Replacements in a nanobody against a Frankiaceae phosphopantetheine-binding protein

The target is a phosphopantetheine-binding protein from Frankiaceae, or possibly one domain of it.

Target sequence: MTADDDQTSAVLTEINSLINEIVQKYGSPPVDVTMDTLFHSELELESIDLVTLGVMLAARYGDQVSMAEFLSDKDLADVIGLRVGQVVDYVVSRLDVATAVD

Starting nanobody, numbered sequentially along the chain: EVQLVESGGGLVQPGRSLTLSCAASGFTVSTANMGWYRQAPGKQRELVAAIIRGIPVYADSVKGRFTISRDNAKNSIYLQMNSLRPEDTALYYCAKLDYSYSSSGRFELYFYWGQGTQVTVSS

Modelled complex:
């Protein structure tokens, strides 16, 4: 539990940093995201911004983290309601798979 | 019809520079999401650099060494590769990234790929 909380916290911190790269390019002030933060209604991010985040995540964590795969079972309503924590949990799940060999 | 044609690859010595070009047709580069990916033998294709809605993104392994850019007049993107290392050896692909929600409503990400241009960094 503590080890999973540490990894979740580390991934959330990295995602917060990446989201700030996106919002700063749009001229918005820096944000402090939580697991409950909504991409659409709170950060004003759209589907294309999730693509941007996905490219950034692949750059940081490798191609085992695929936003296209994560989003493949989601419709537009799911994406509009998407929380940061859902992406964090997805990333953690892909890192656990990558480290399971050890 | 989307077409991407890469050029500028070659054999170079470590520490040298190389510029890759990607000429695009069938769409306007200035409003597109574009990137460079590479594939070394026996490895999966990986991100090198991309521009998504004007935001440049770089793989950690190339940050500070590579620069992606656009020339809208030539409808082209470029990859300036400085301080090349042997581990940069790969087939480099230009890509266009699109998304849509299918008729079933599900998110889909599409890549359009060029043929690739080989970069070999060796003594």
């Amino acid at each position: 539990m503590t080890a999973d909380d540490d990894q979740t916290s580390a991934v959330l911190t990295e995602i917060n940093s990446l989201i700030n790269e996106i919002v700063q390019k749009y001229g918005s002030p820096p944000v402090d995201v939580t697991m409950d933060t909504l991409f659409h209604s709170e950060l004003e991010l759209e589907s294309i911004d999730l693509v941007t985040l996905g490219v950034m995540l692949a750059a940081r964590y490798g191609d085992q983290v695929s936003m296209a795969e994560f989003l493949s079972d989601k419709d537009l309503a799911d994406v509009i309601g998407l929380r940061v924590g859902q992406v964090v949990d997805y990333v953690v799940s892909r890192l656990d798979v990558a480290t399971a060999v050890d | 019809e989307v077409q991407l044609v890469e050029s500028g690859g070659g054999l170079v010595q470590p520490g040298r520079s190389l510029t890759l070009s990607c000429a695009a047709s069938g769409f306007t580069v200035s409003t597109a999401n574009m990137g460079w990916y590479r594939q070394a033998p026996g490895k999966q294709r990986e991100l090198v650099a991309a521009i998504i809605r004007g935001i440049p993104v770089y793989a950690d392994s190339v940050k500070g060494r590579f620069t992606i850019s656009r020339d809208n007049a030539k409808n082209s993107i470029y990859l300036q590769m400085n301080s090349l290392r042997p581990e940069d050896t790969a087939l480099y692909y230009c890509a266009k990234l699109d998304y849509s929600y299918s008729s079933s409503g599900r998110f889909e990400l599409y890549f359009y790929w060029g043929q690739g241009t080989q970069v070999t960094v060796s003594s």

Every structure and outcome here is a prediction, and none rests on a measurement.

1. We begin with Arg53→Val in the binder's CDR2, which is predicted to be harmless but no help. Arginine lies against target Tyr26 and Ile48 and forms a salt bridge with Asp49. Valine keeps the packing without the bridge, so the charge pair seems dispensable. The starting design remains the incumbent, our best so far.

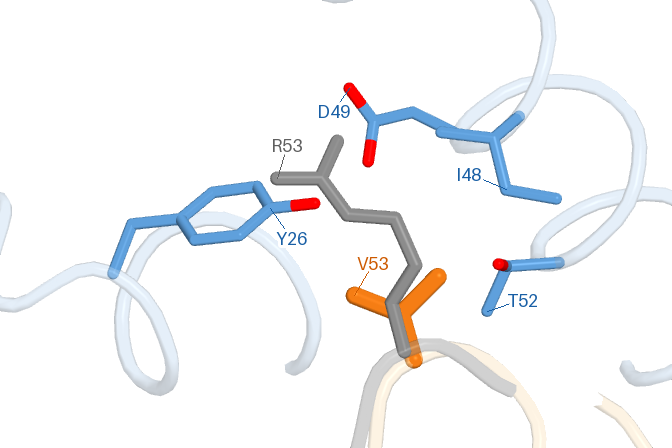
Arg53→Val, with the old side chain in gray, the new one in orange, and target Tyr26, Ile48, Asp49 and Thr52 in blue. These views use one predicted model apiece and draw its polar contacts as dashes; a bond that most other predictions lack is treated as absent in the text.

2. With Arg53→Lys + Gly105→Glu + Leu109→His, predicted affinity falls sharply. The mutant cannot be placed reliably, so we reason from the incumbent. There, Gly105 skims target Lys74, Asp75 and Leu76, while Leu109 rests on target Val51 and Ala68. Glutamate might crowd that loop or repel Asp75, and histidine may be too polar for leucine's site.

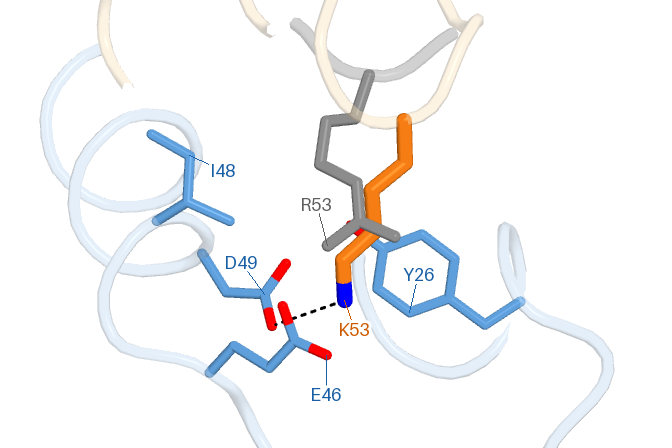
Arg53→Lys beside target Tyr26, Glu46, Ile48 and Asp49.

3. Ala59→Phe, in CDR2, is computed to be unfavorable. The binder's alanine only grazes the target's own Ala59. A ring may be awkward there, but the mutant's position is too uncertain for contacts to explain the loss.

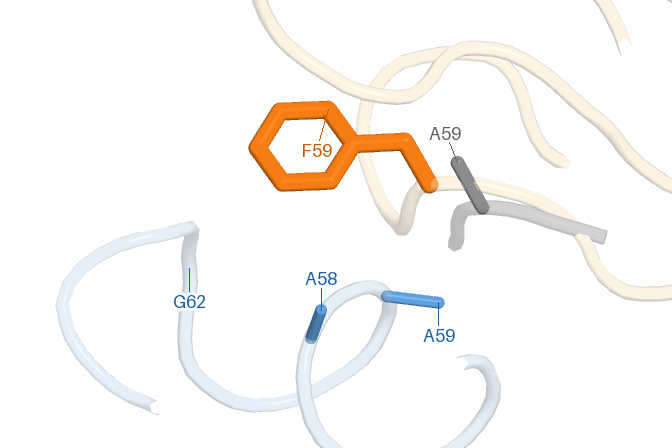
Binder Ala59→Phe near target Ala58, Ala59 and Gly62.

4. The CDR3 mutant Phe107→Trp is predicted to bind far worse. Phenylalanine sits against target Val51 and Leu71, and its backbone hydrogen-bonds to that of target Lys74. No dependable pose emerges with tryptophan, perhaps because the larger ring cannot fit while the backbones stay paired.

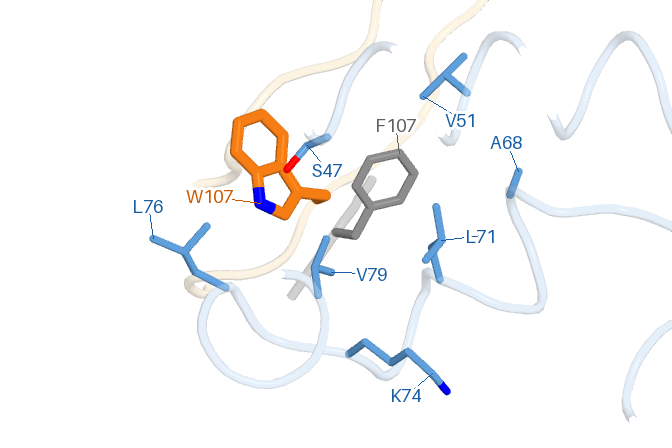
Phe107→Trp among target residues including Val51, Leu71 and Lys74.

5. Gly54→Asp, in CDR2, is predicted to be helpful. Glycine has no lasting contact, whereas aspartate brushes target Lys25. Attraction between opposite charges is a plausible reason, although the contact is light. This mutant becomes the incumbent.

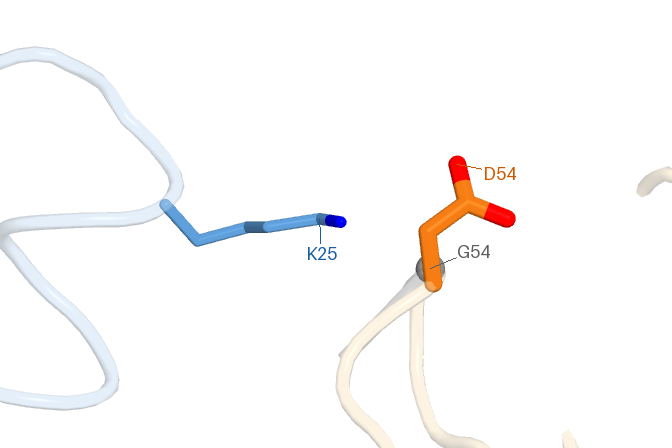
Gly54→Asp and target Lys25.

6. Arg53→Ala + Glu108→Arg outperforms the incumbent in silico. Before the change, Arg53 hydrogen-bonds to target Tyr26 and leans on it and Ile48; alanine just reaches target Ile48 and Thr52. Neither residue at 108 makes a steady contact here, so contacts do not explain the gain. Reversing that charge might suit this acidic target. We carry both replacements forward.

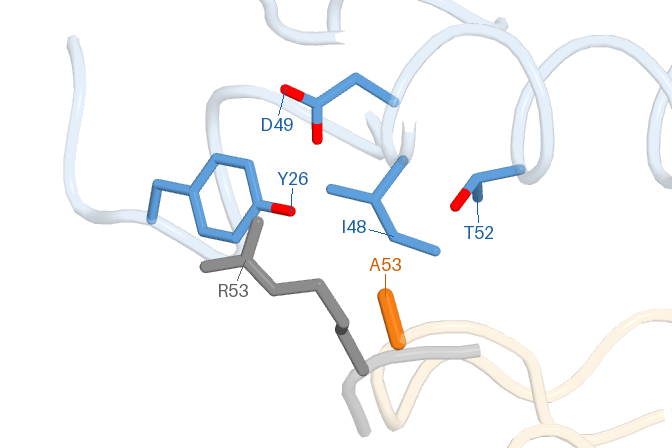
Arg53→Ala with target Tyr26, Ile48, Asp49 and Thr52.

7. For Tyr101→Phe, in CDR3, predicted affinity falls. Either ring covers target Asp75, Leu76 and Val79, but phenylalanine lacks the hydroxyl and loses both hydrogen bonding and packing with target Ser47. That link appears useful in this version of the loop, and the incumbent stays.

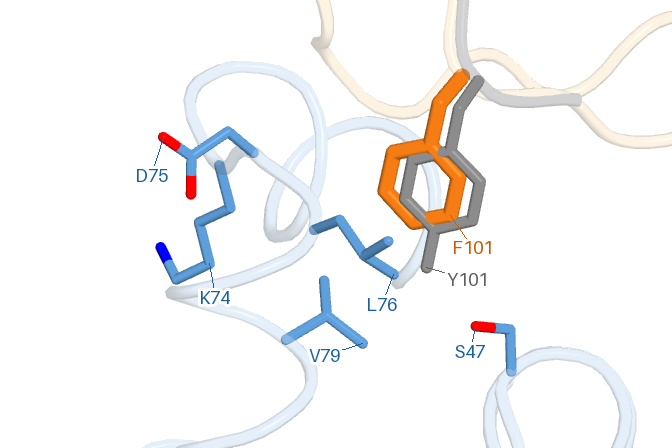
Tyr101→Phe with target Ser47, Asp75, Leu76 and Val79.

8. Ile52→Leu + Leu97→Asn + Phe107→Tyr is computed to be strongly unfavorable. In the incumbent, Ile52 presses on target Thr52 and Val55, Leu97 grazes that same valine, and Phe107 meets target Val51 and Leu71. The mutant has no trustworthy pose. Polar groups beside this greasy surface could be costly, as could leucine's different branching, but we cannot separate the effects.

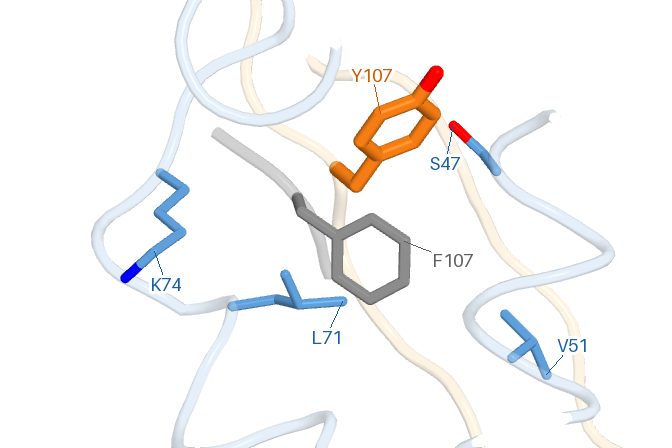
Phe107→Tyr, laid onto the earlier design's pose, with target Ser47, Val51, Leu71 and Lys74.

9. Ser100→Gly + Tyr101→Phe + Arg106→Lys is predicted to bind better. Lys106 keeps arginine's contact with target Asp73 and adds Lys74. Position 100 has no steady partner before or after, Phe101 again gives up target Ser47, and Phe107 loses target Val51. Since Tyr101→Phe alone is unfavorable, its companions presumably compensate, through lysine's packing or glycine's backbone freedom. All three enter the incumbent.

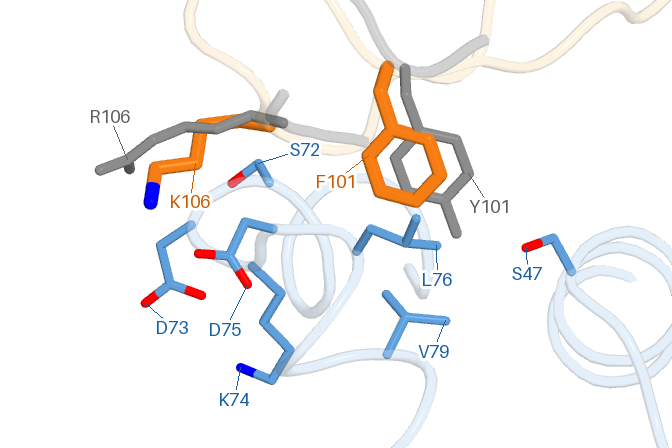
Tyr101→Phe and Arg106→Lys with target residues including Ser47, Asp73, Lys74 and Leu76.

10. Phe101→Tyr + Lys106→Tyr leaves predicted affinity about unchanged. Tyr101 regains the hydrogen bond to target Ser47, and Tyr106 lies along target Asp73 and Lys74 as lysine does. Either both replacements matter little or their effects cancel. We keep Phe101 and Lys106.

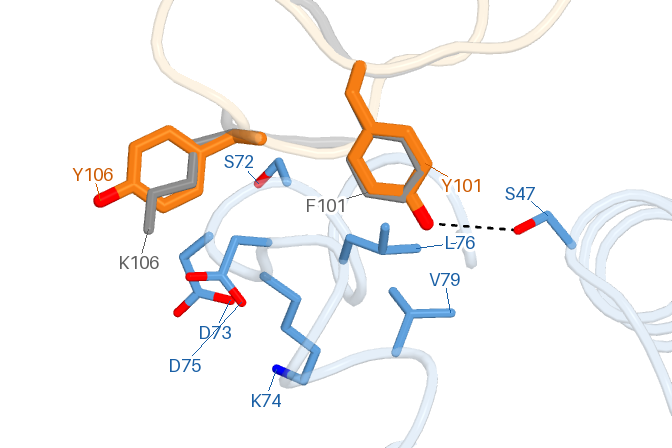
Phe101→Tyr and Lys106→Tyr with target residues including Ser47, Asp73, Lys74 and Val79.

11. Ile55→Leu + Ala59→Phe + Tyr99→Ser underperforms badly in silico. Tyr99, in CDR3, spans Ser47, Ile48 and Val51 on a target helix, whereas serine scarcely reaches Val51. In CDR2, Leu55 keeps target Ile22 but trades Lys25 and Thr52 for Met56, and Phe59 settles against target Ala59. Losing the tyrosine ring is a likely cost, though Ala59→Phe is also unfavorable alone.

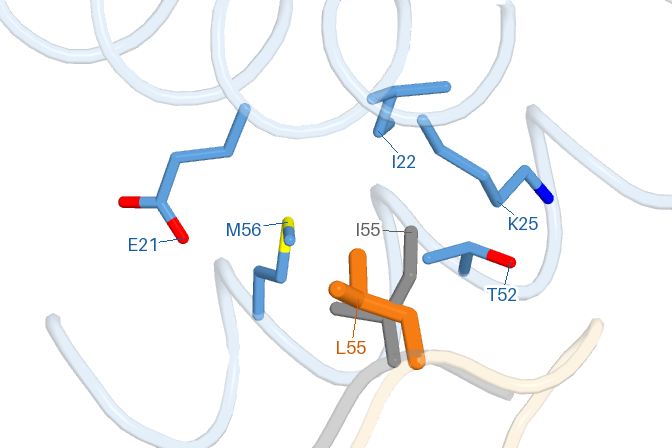
Ile55→Leu with target Ile22, Lys25, Thr52 and Met56.

12. Phe101→Arg + Phe107→Val is predicted to be very harmful. The incumbent's Phe101 covers target Asp75, Leu76 and Val79, and its Phe107 meets target Leu71. The mutant finds no convincing placement. Arginine brings charge to a partly nonpolar patch, and valine may be too short to stand in for a ring.

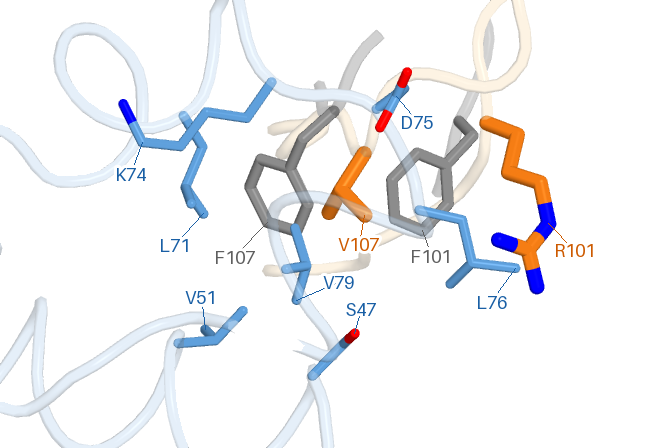
Phe101→Arg and Phe107→Val with target residues including Leu71, Asp75, Leu76 and Val79.

13. With Tyr99→Asn + Arg108→Leu, predicted affinity falls steeply. Asparagine retains target Val51 but loses Ser47 and Ile48. In the present incumbent, Arg108 hydrogen-bonds to the backbone of target Ser72, which leucine's side chain cannot do. Either loss could contribute.

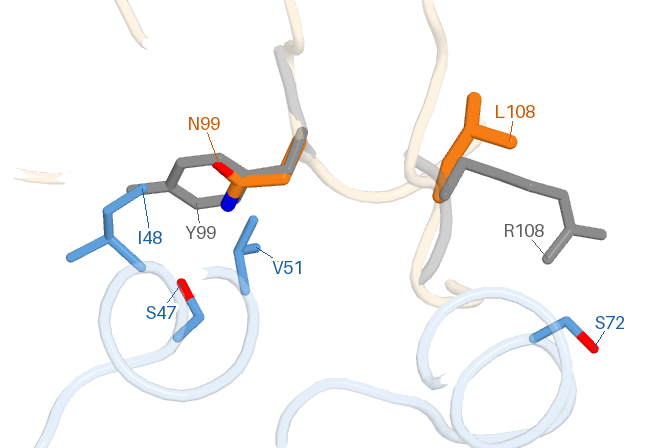
Tyr99→Asn and Arg108→Leu with target Ser47, Ile48, Val51 and Ser72.

14. Ile55→Phe + Tyr99→Leu + Gly105→Ala is predicted to bind much worse. Phe55 adds target Glu21 and Met56, while Leu99 loses target Ile48 and Ala105 no longer skims target Leu76. Elsewhere, binder Ile52 gains target Ile48 and Phe107 gains target Val79, but Phe101 leaves target Asp75 and Val79, and Arg108 loses its hydrogen bond. The new packing apparently cannot make up for a disturbed CDR3.

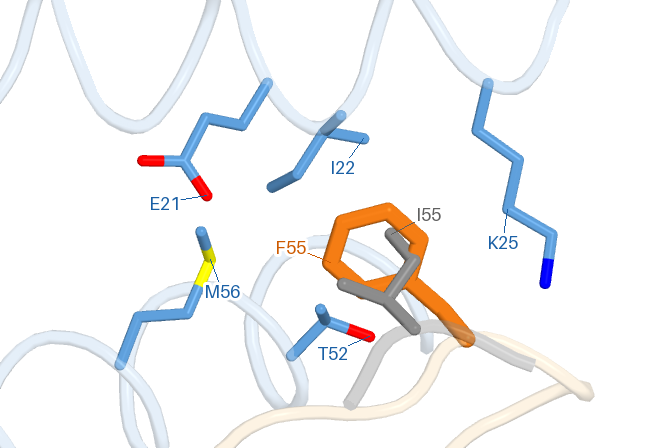
Ile55→Phe with target Glu21, Ile22, Lys25, Thr52 and Met56.

15. Ile55→Trp + Lys106→Gln + Arg108→Thr is computed to be highly unfavorable. Despite its size, tryptophan holds only target Lys25, losing Ile22 and Thr52. Gln106 merely brushes the target from Ser72 to Asp75, Thr108 lacks the bond to target Ser72, and binder Ile52 slips off target Val51. Poor fit and the loss of positive charge near acidic residues may both matter.

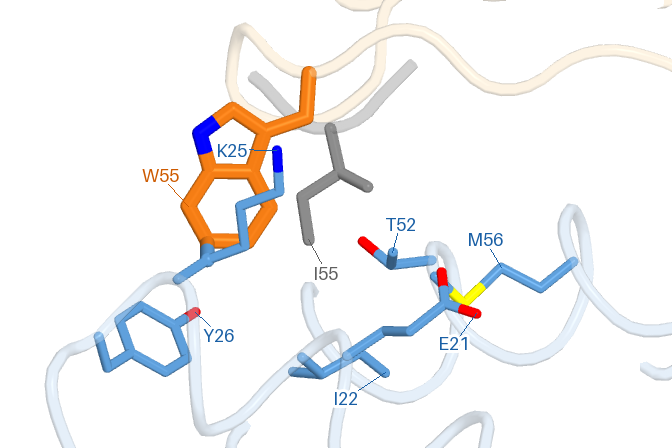
Ile55→Trp with target residues including Ile22, Lys25, Tyr26 and Thr52.

16. Tyr58→Phe + Tyr99→Asp + Arg108→Lys underperforms by a wide margin in silico. Either ring at 58 only grazes target Ala59. Asp99 hydrogen-bonds to target Ser47 and still meets Ile48 and Val51, and binder Ile52 also reaches Ile48. However, a carboxylate against nonpolar side chains is probably costly, and Lys108 keeps the charge without the bond to target Ser72. The incumbent stands.

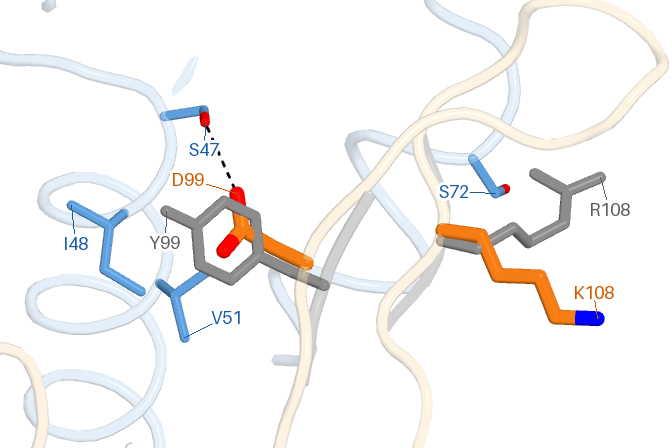
Tyr99→Asp and Arg108→Lys with target Ser47, Ile48, Val51 and Ser72.

The best design overall is mutant 9, which is predicted to bind far better than the start. It carries Arg53→Ala + Gly54→Asp + Ser100→Gly + Tyr101→Phe + Arg106→Lys + Glu108→Arg.

Final sequence: EVQLVESGGGLVQPGRSLTLSCAASGFTVSTANMGWYRQAPGKQRELVAAIIADIPVYADSVKGRFTISRDNAKNSIYLQMNSLRPEDTALYYCAKLDYGFSSSGKFRLYFYWGQGTQVTVSS

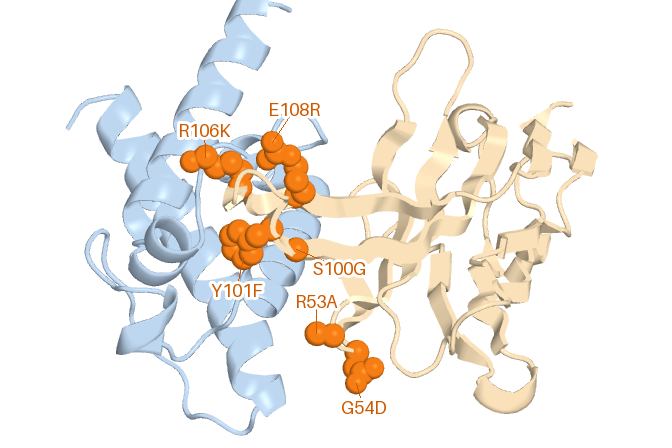
The whole final complex, with the target in pale blue, the binder in pale orange, and side chains that differ from the start as orange spheres.

So what does this target want? In the confidently modelled final interface, binder Leu47, Ile52, Ile55 and Val57 together cover a helical surface that includes target Ile22, Val51, Thr52, Val55 and Met56, while binder Leu109 meets target Ala68. The predictions favor keeping these aliphatic side chains, along with the CDR3 rings: Tyr99 against target Ser47, Ile48 and Val51, phenylalanine or tyrosine at 101, depending on its neighbors, against target Leu76 and Val79, and Phe107 against target Leu71, its backbone paired with Lys74.

Around that core, they favor Asp54 near target Lys25. They also support Ala53, Gly100, Lys106 beside target Asp73, and Arg108 reaching target Ser72, though only as parts of combinations. They argue against tryptophan at binder position 107 and phenylalanine at 59. Less certainly, because those replacements come in groups, they also disfavor losing the CDR3 rings, putting bulky aromatics at 55, and setting charged groups against the target's nonpolar patches.